# Editing an antibody Fv against a bacterial DUF1330 protein

The target is a bacterial protein containing a DUF1330 domain. The site considered here comprises a helical stretch rich in charged residues, together with neighboring strands and loops.

Target sequence: MSAYLIVEFTVKDPETYRERYAPIAGQTAKQHAGEVIAGNREFLHGDGSLTSGALVRFTDRETALRWYNSPEFQQLIDVRGVAMDARFSLLDGLPMRADDVRQPV

The binder is an antibody Fv with a heavy chain (HC) and a light chain (LC).

Starting design: VH: EVQLVQSGGDLVQPGGSLRLSCAVSGFTFSMDYMTWVRQAPGRGLEWVSLIKTKGTTVYADSVKGRFTISRDNSKNTLYLQMNSLRVEDTAVYYCARGPFLGFFSYGPLYWGQGTLVTVSS VL: DIQMTQSPSALSASVGDRVTITCQASQDIDDDLNWYQQKPGKAPKLLIYDASRLHTGVPSRFSGGGSGTDFTFTISSLQPEDIATYYCHQSLSYPETFGQGTKVELK

The two are predicted to dock like this:
């Protein structure tokens, strides 16, 4: 089942983010079949300290964790800390059967 | 609303100097890269210069040593000081805001209205 | 420097036609390719970023594709308001560079 990474973040240092973090982080996710499927988050309620967000889909939880724990992504920890404040969390996708699709209430 | 309002265009002689201004509003100016792009009459777009958030500058070879990009974050204003002007510098000059900071980065997104600089004798 | 070569430099088409513009980079730029629309007397407007992603509010008849060195821009059904000059632009490395432009006119 697909797995979904929620990335919430606020950029503190735009130059470090743009030039040292984002290109490399994006490439590592792409190398593990990560696909950004949502962004441009509007904050509606709660703790608003992280102003931006994106949703990344992976083939499965194991693949997402292999990427997250990969040497090439983990080596970015110090650069990421300079570039932004961030929170990463991982969700399992739910199966959707063709005969069981319905609108939420 | 994002607004980039340009000023400072003029007719000048070769060898002259001119300073272009770009006043911005509707965003946090200090957190963005800013760019100058020019377009000679009847010609295509030419990237001129960029200034990063901490003041690092980059120039096209055609203007290096003659043009100076700068920013005043207290006035939310971008400048282009143009010295030793040549006929081939004749163009409409656009200031532009760099991309939104997010998961993606774009090329310049918000543009000023353009200002004409004419260099002729 | 990375040179961007657009083809064609001009074209004429009828309303409803499919229009395709190509852009070739002199070296690999991955997906760092943007498409701009410019109407006479106006500043350029961003249509497409990262080679294929539509900017917010851009009509779905516009699309982009390719990666590396060869890129395409397509208008699936030309509308009168699409008469403009179109530029590709690379933002991978400095100096950033534009293609020479493609002028789209009504036949």
């Amino acid at each position: 089942m697909s797995a979904y990474l929620i990335v919430e973040f606020t950029v503190k240092d735009p130059e470090t983010y743009r030039e040292r973090y984002a290109p490399i982080a994006g490439q590592t996710a792409k190398q593990h079949a990560g696909e950004v499927i949502a962004g441009n988050r509007e904050f509606l309620h709660g703790d608003g300290s992280l102003t931006s967000g994106a949703l990344v889909r992976f083939t499965d939880r194991e693949t997402a964790l292999r990427w997250y724990n990969s040497p090439e992504f983990q080596q970015l920890i110090d650069v990421r800390g300079v570039a932004m404040d961030a929170r990463f969390s991982l969700l399992d996708g739910l199966p959707m059967r063709a005969d069981d699709v319905r609108q939420p209430v | 609303e994002v607004q980039l309002v340009q000023s400072g265009g003029d007719l000048v002689q070769p060898g002259g100097s001119l300073r272009l201004s770009c006043a911005v509003s509707g965003f946090t100016f200090s957190m963005d890269y800013m760019t100058w792009v020019r377009q000679a009459p009847g010609r295509g777009l030419e990237w001129v210069s960029l200034i990063k958030t901490k003041g690092t500058t980059v120039y096209a070879d055609s203007v290096k040593g003659r043009f100076t990009i700068s920013r005043d974050n207290s006035k939310n204003t971008l400048y282009l000081q143009m010295n030793s002007l040549r006929v081939e510098d004749t163009a409409v000059y656009y200031c532009a805001r760099g991309p939104f900071l997010g998961f993606f980065s774009y090329g310049p997104l918000y543009w000023g209205q353009g200002t004409l600089v004419t260099v002729s004798s | 420097d990375i040179q961007m070569t657009q083809s064609p430099s001009a074209l004429s088409a009828s309303v409803g036609d499919r229009v395709t513009i190509t852009c070739q980079a002199s070296q690999d730029i991955d997906d760092d390719l943007n498409w701009y629309q410019q109407k006479p007397g106006k500043a350029p407007k961003l249509l497409i970023y990262d080679a294929s992603r539509l900017h917010t509010g851009v009509p779905s008849r516009f699309s982009g594709g390719g990666s590396g060195t060869d890129f395409t821009f397509t208008i699936s059904s030309l509308q009168p308001e699409d008469i403009a000059t179109y530029y590709c632009h690379q933002s991978l490395s400095y100096p950033e560079t534009f293609g020479q432009g493609t002028k789209v006119e009504l036949k």

Binder residues carry the prefix HC or LC, and residues without one belong to the target. Numbering is sequential along each chain and follows no antibody scheme. All structures here are modeled, and every binding outcome is predicted from them rather than measured. Each step edits the best design so far, called the parent, and is compared with it.

## Step 1: HC K54H

In CDR-H2, HC K54 forms a salt bridge with D13 and rests against E15, with which it shares a backbone hydrogen bond. With histidine here, the design ranks far lower and is dropped. No reliable pose emerges, but a shorter, mostly neutral side chain would plausibly lose the salt bridge.

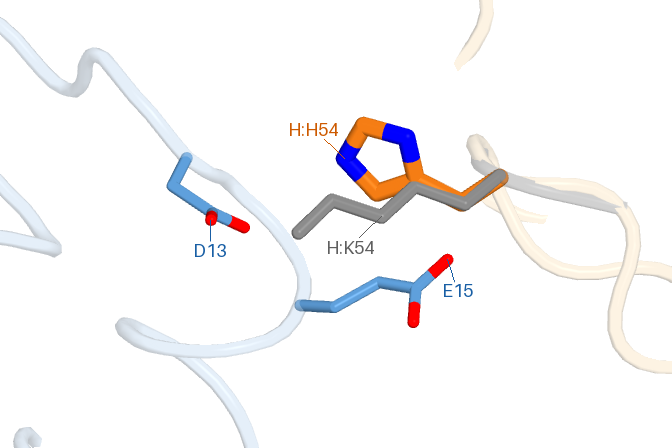
HC K54H laid onto the parent's pose near D13 and E15, with the old side chain gray, the new one orange and target residues blue. Here and below, any dashes link polar atoms that lie close in one sampled model; only those that persist from model to model count as bonds in the text.

## Step 2: HC G98E

HC G98, in CDR-H3, has no lasting contact with the target. Glutamate is computed to be favorable, and this design becomes the parent. HC E98 makes a backbone hydrogen bond with R18, while HC F100 gains packing against R18 and A22. An acid probably suits the nearby arginine, and replacing glycine may also steady the loop.

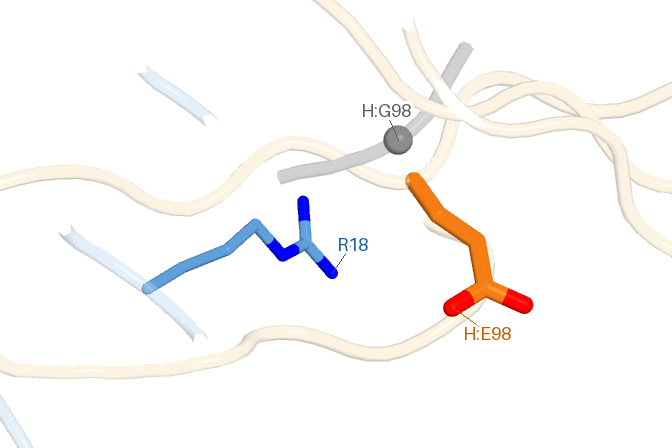
HC G98E beside target R18.

## Step 3: HC K52R

HC K52, in CDR-H2, lies against E15 and forms a salt bridge with E19. Arginine sharply reduces predicted binding, so lysine stays. The variant cannot be placed on the target with confidence. Since the charge is preserved, the likely difficulty is fitting the longer side chain and its broad guanidinium group.

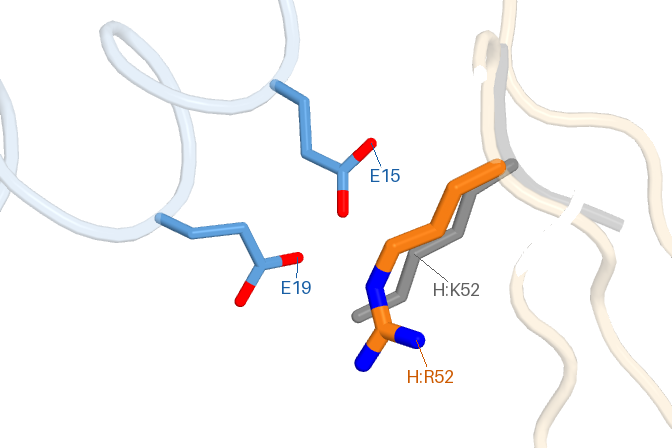
HC K52R with target E15 and E19.

## Step 4: HC M31E + HC K52R

HC M31, in CDR-H1, touches P14, while HC K52 engages E15 and E19. The pair of edits is strongly disfavored by the calculation, and neither is kept. Again there is no dependable pose. The arginine is already very costly alone, so the effect of HC M31E remains unknown beyond its failure to compensate.

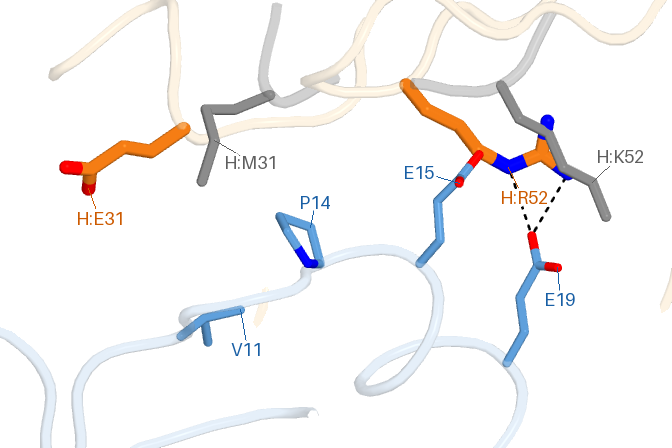
HC M31E + HC K52R with target V11, P14, E15 and E19.

## Step 5: HC F100L + LC R53Q

HC F100, in CDR-H3, contacts Y17, R18 and A22, and LC R53, in CDR-L2, hydrogen-bonds to the backbone of V36. The variant underperforms in silico, and the parent stands.

HC L100 touches V11, P14, Y17 and R18, while LC Q53 disengages. Gains elsewhere, including a salt bridge from HC E98 to R18, are not enough. Losing the hydrogen bond to V36 may matter, but the two edits cannot be separated.

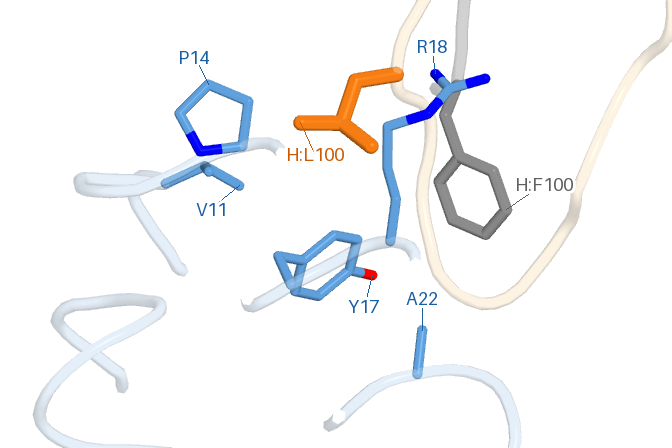
HC F100L among target V11, P14, Y17, R18 and A22.

## Step 6: HC F100I + HC Y106F

HC F100 lies against Y17, R18 and A22, whereas HC Y106, also in CDR-H3, makes no consistent contact. Predicted binding is improved, and both edits pass into the new parent.

HC I100 keeps only Y17, and HC F106 now meets Y17 and R18. HC F103 gains packing with F9 and a backbone hydrogen bond with Y17, and HC K52 settles against E19. The loop seems to fit better as a whole, though this step cannot credit either edit alone.

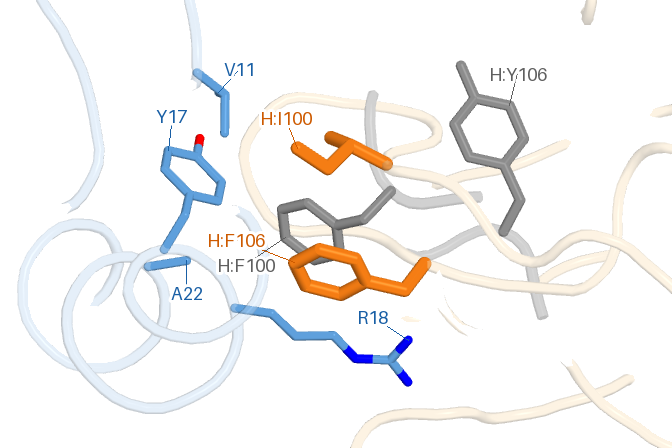
HC F100I + HC Y106F with target V11, Y17, R18 and A22.

## Step 7: HC K54Y

HC K54 still pairs with D13 and contacts E15. Tyrosine is computed to be highly unfavorable and is discarded. Like histidine, it yields no trustworthy pose, which suggests that this acidic patch needs a flexible, positively charged partner that neither ring supplies.

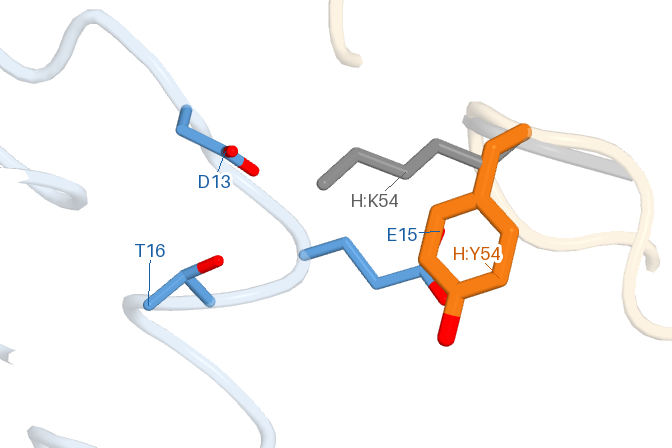
HC K54Y laid onto the parent's pose near target D13, E15 and T16.

## Step 8: HC P99D

HC P99 sits in CDR-H3 without a persistent target contact. The aspartate variant outperforms the parent in silico and replaces it. HC D99 has no such contact either, so the contacts do not explain the gain. A change in loop flexibility or local charge is possible.

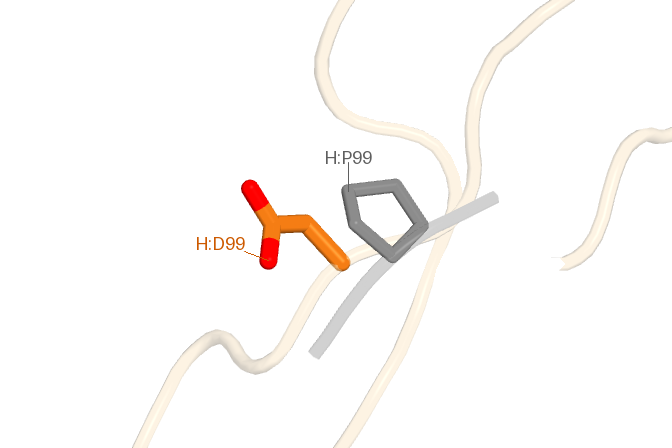
HC P99D, with no target residue close enough to be drawn.

## Step 9: HC Y33I + HC F104S

HC Y33, in CDR-H1, lies along E15, R18 and E19 and hydrogen-bonds to E19. HC F104, in CDR-H3, covers A22, A25, G26 and V36. Together the edits rank far lower, and the parent is retained.

HC I33 touches only P14 and E15, and HC S104 loses hold of the target. New contacts with R18 from LC S91 and LC Y94 do not make up the difference. Removing either aromatic ring could account for the drop.

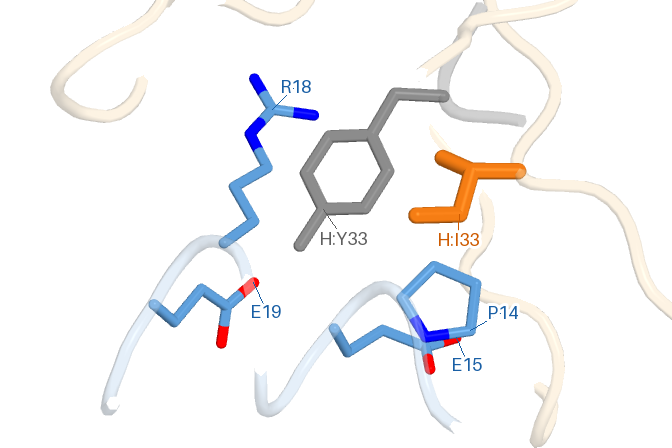
HC Y33I, from the paired edit, with target P14, E15, R18 and E19.

## Step 10: HC Y33I

HC Y33, the partner of E15, R18 and E19, now changes alone. Predicted binding is greatly reduced, so tyrosine remains. Isoleucine again reaches only P14 and E15, while HC F106 loses its packing with A22 and LC Y94 its packing with E19. The tyrosine's reach and hydroxyl probably help seat the helix. Because this edit suffices for a large loss, the cost of HC F104S stays unresolved.

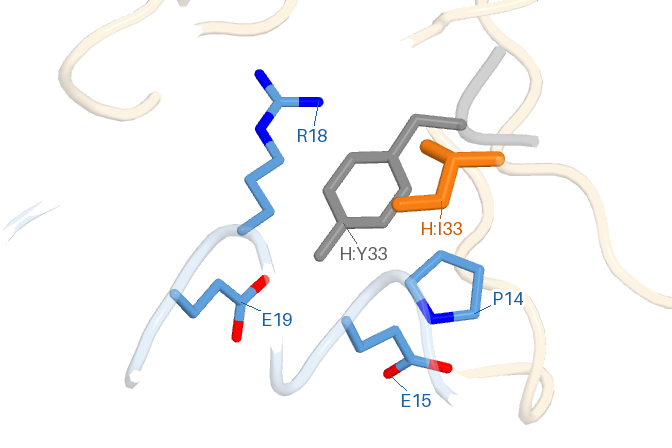
HC Y33I alone, with target P14, E15, R18 and E19.

## Step 11: HC E98D

In the current parent, HC E98 forms a salt bridge with R18. The calculation disfavors aspartate, and glutamate is kept. HC D98 retains the bridge and adds a backbone hydrogen bond with R18, but HC M31 loses K12, HC T53 loses P14 and HC F103 loses V7. The shorter acid may reach its partner only by shifting the rest of the interface.

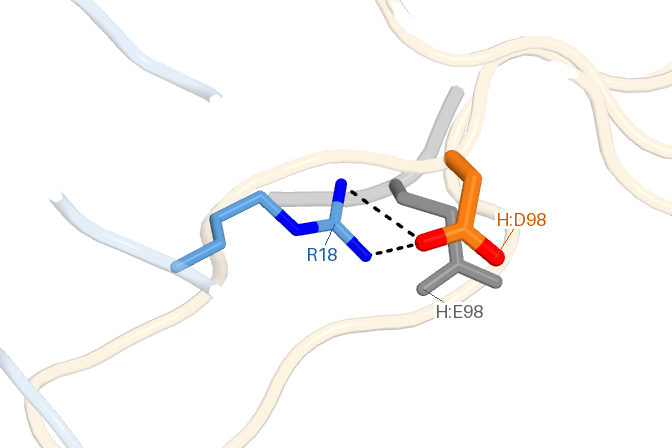
HC E98D beside target R18.

## Step 12: LC S91I

LC S91, in CDR-L3, only grazes R18. With isoleucine, predicted binding is essentially unchanged, and the edit is not adopted. LC I91 finds no stable partner, and packing is lost between HC M31 and K12 and between LC Y94 and E19. The serine appears to contribute little.

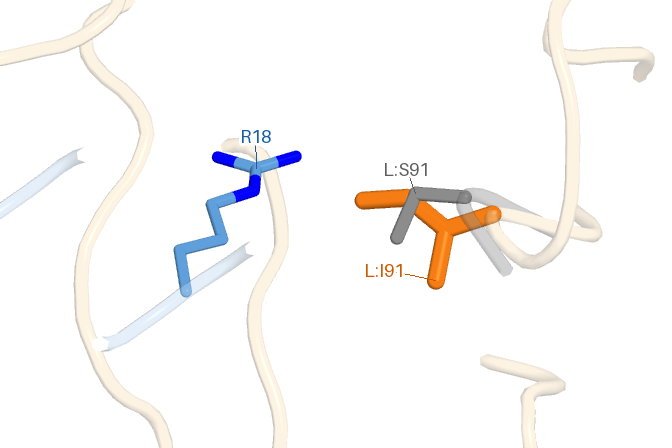
LC S91I near target R18.

## Step 13: LC D31L

LC D31, in CDR-L1, forms a salt bridge with K30. Leucine ranks lower and is set aside. It makes no sustained contact, and K30 pairs with LC D28 instead, while HC M31 loses K12 and P14 and HC T53 loses P14. The substitute bridge may come at the price of a slightly shifted Fv.

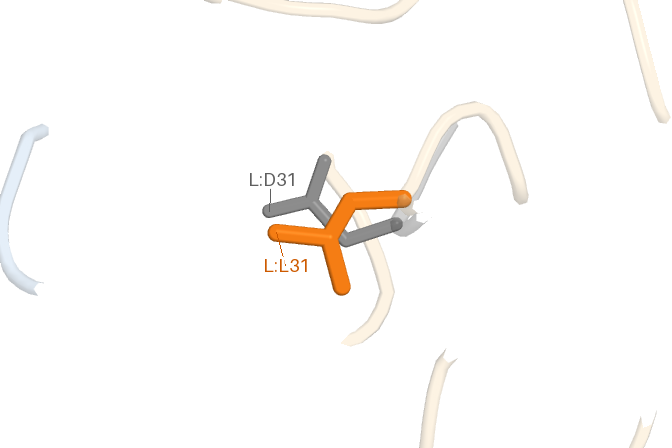
LC D31L, with the parent laid onto the new pose and no target residue close enough to be drawn.

## Step 14: HC F106Y

HC F106 nestles against Y17, R18 and A22. Restoring the original tyrosine is computed to be unfavorable, so phenylalanine stays. HC Y106 holds only R18, and HC F104 loses V36. The hydroxyl probably fits poorly in this largely nonpolar spot. This reversal isolates part of step 6 and supports a benefit from HC Y106F, at least in the present background.

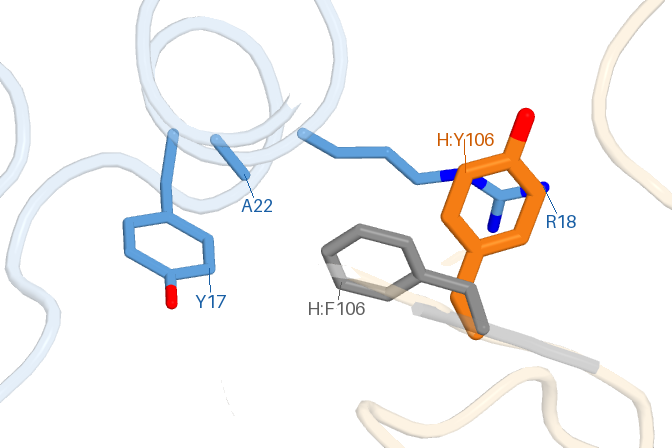
HC F106Y with target Y17, R18 and A22.

## Step 15: HC F103N

From CDR-H3, HC F103 reaches the strand residues V7, F9, V36 and A54 and shares a backbone hydrogen bond with Y17. Asparagine underperforms by a wide margin in silico and is rejected. It keeps the hydrogen bond but, on the strands, touches only V36, and packing against the helix also thins. A small polar amide probably cannot fill this hydrophobic patch.

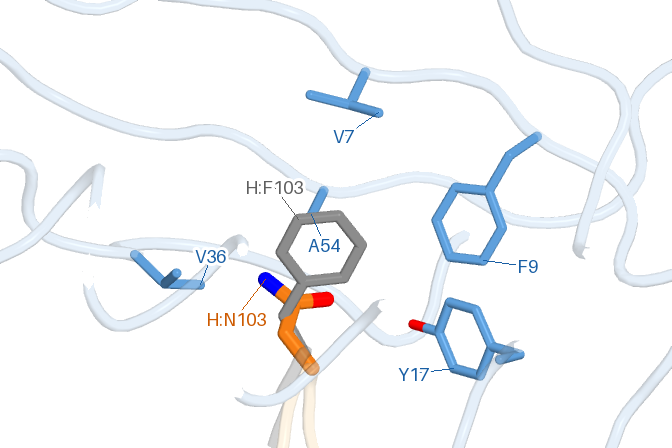
HC F103N among target V7, F9, Y17, V36 and A54.

## The final design: HC G98E + HC P99D + HC F100I + HC Y106F

The best design is the parent established in step 8. It ranks far higher than the start, and its interface is predicted with moderate confidence.

Final design: VH: EVQLVQSGGDLVQPGGSLRLSCAVSGFTFSMDYMTWVRQAPGRGLEWVSLIKTKGTTVYADSVKGRFTISRDNSKNTLYLQMNSLRVEDTAVYYCAREDILGFFSFGPLYWGQGTLVTVSS VL: DIQMTQSPSALSASVGDRVTITCQASQDIDDDLNWYQQKPGKAPKLLIYDASRLHTGVPSRFSGGGSGTDFTFTISSLQPEDIATYYCHQSLSYPETFGQGTKVELK

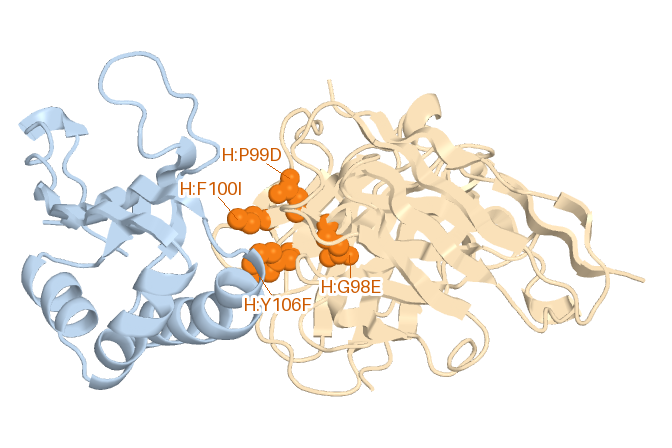
The whole final complex, with the target pale blue, the binder pale orange and side chains that differ from the start as orange spheres.

## What this target wants from a binder

The predictions favor a hydrophobic CDR-H3, with phenylalanine at HC 103 against the strands and at HC 106 against Y17, R18 and A22. HC I100 and HC F104 add nonpolar contact, although neither is tested alone.

Around that core, they favor matched charges of the right shape: lysine at HC 52 for E19 and at HC 54 for D13, glutamate at HC 98 for R18, and aspartate at LC 31 for K30. Tyrosine at HC 33 supplies both packing and a hydrogen bond to E19. Aspartate is preferred over proline at HC 99, for reasons the contacts do not reveal.

The calculations argue against removing these charges or replacing HC Y33 or HC F103 with the smaller residues tried. Even conservative edits need care, since HC K52R, HC E98D and HC F106Y all reduce predicted binding.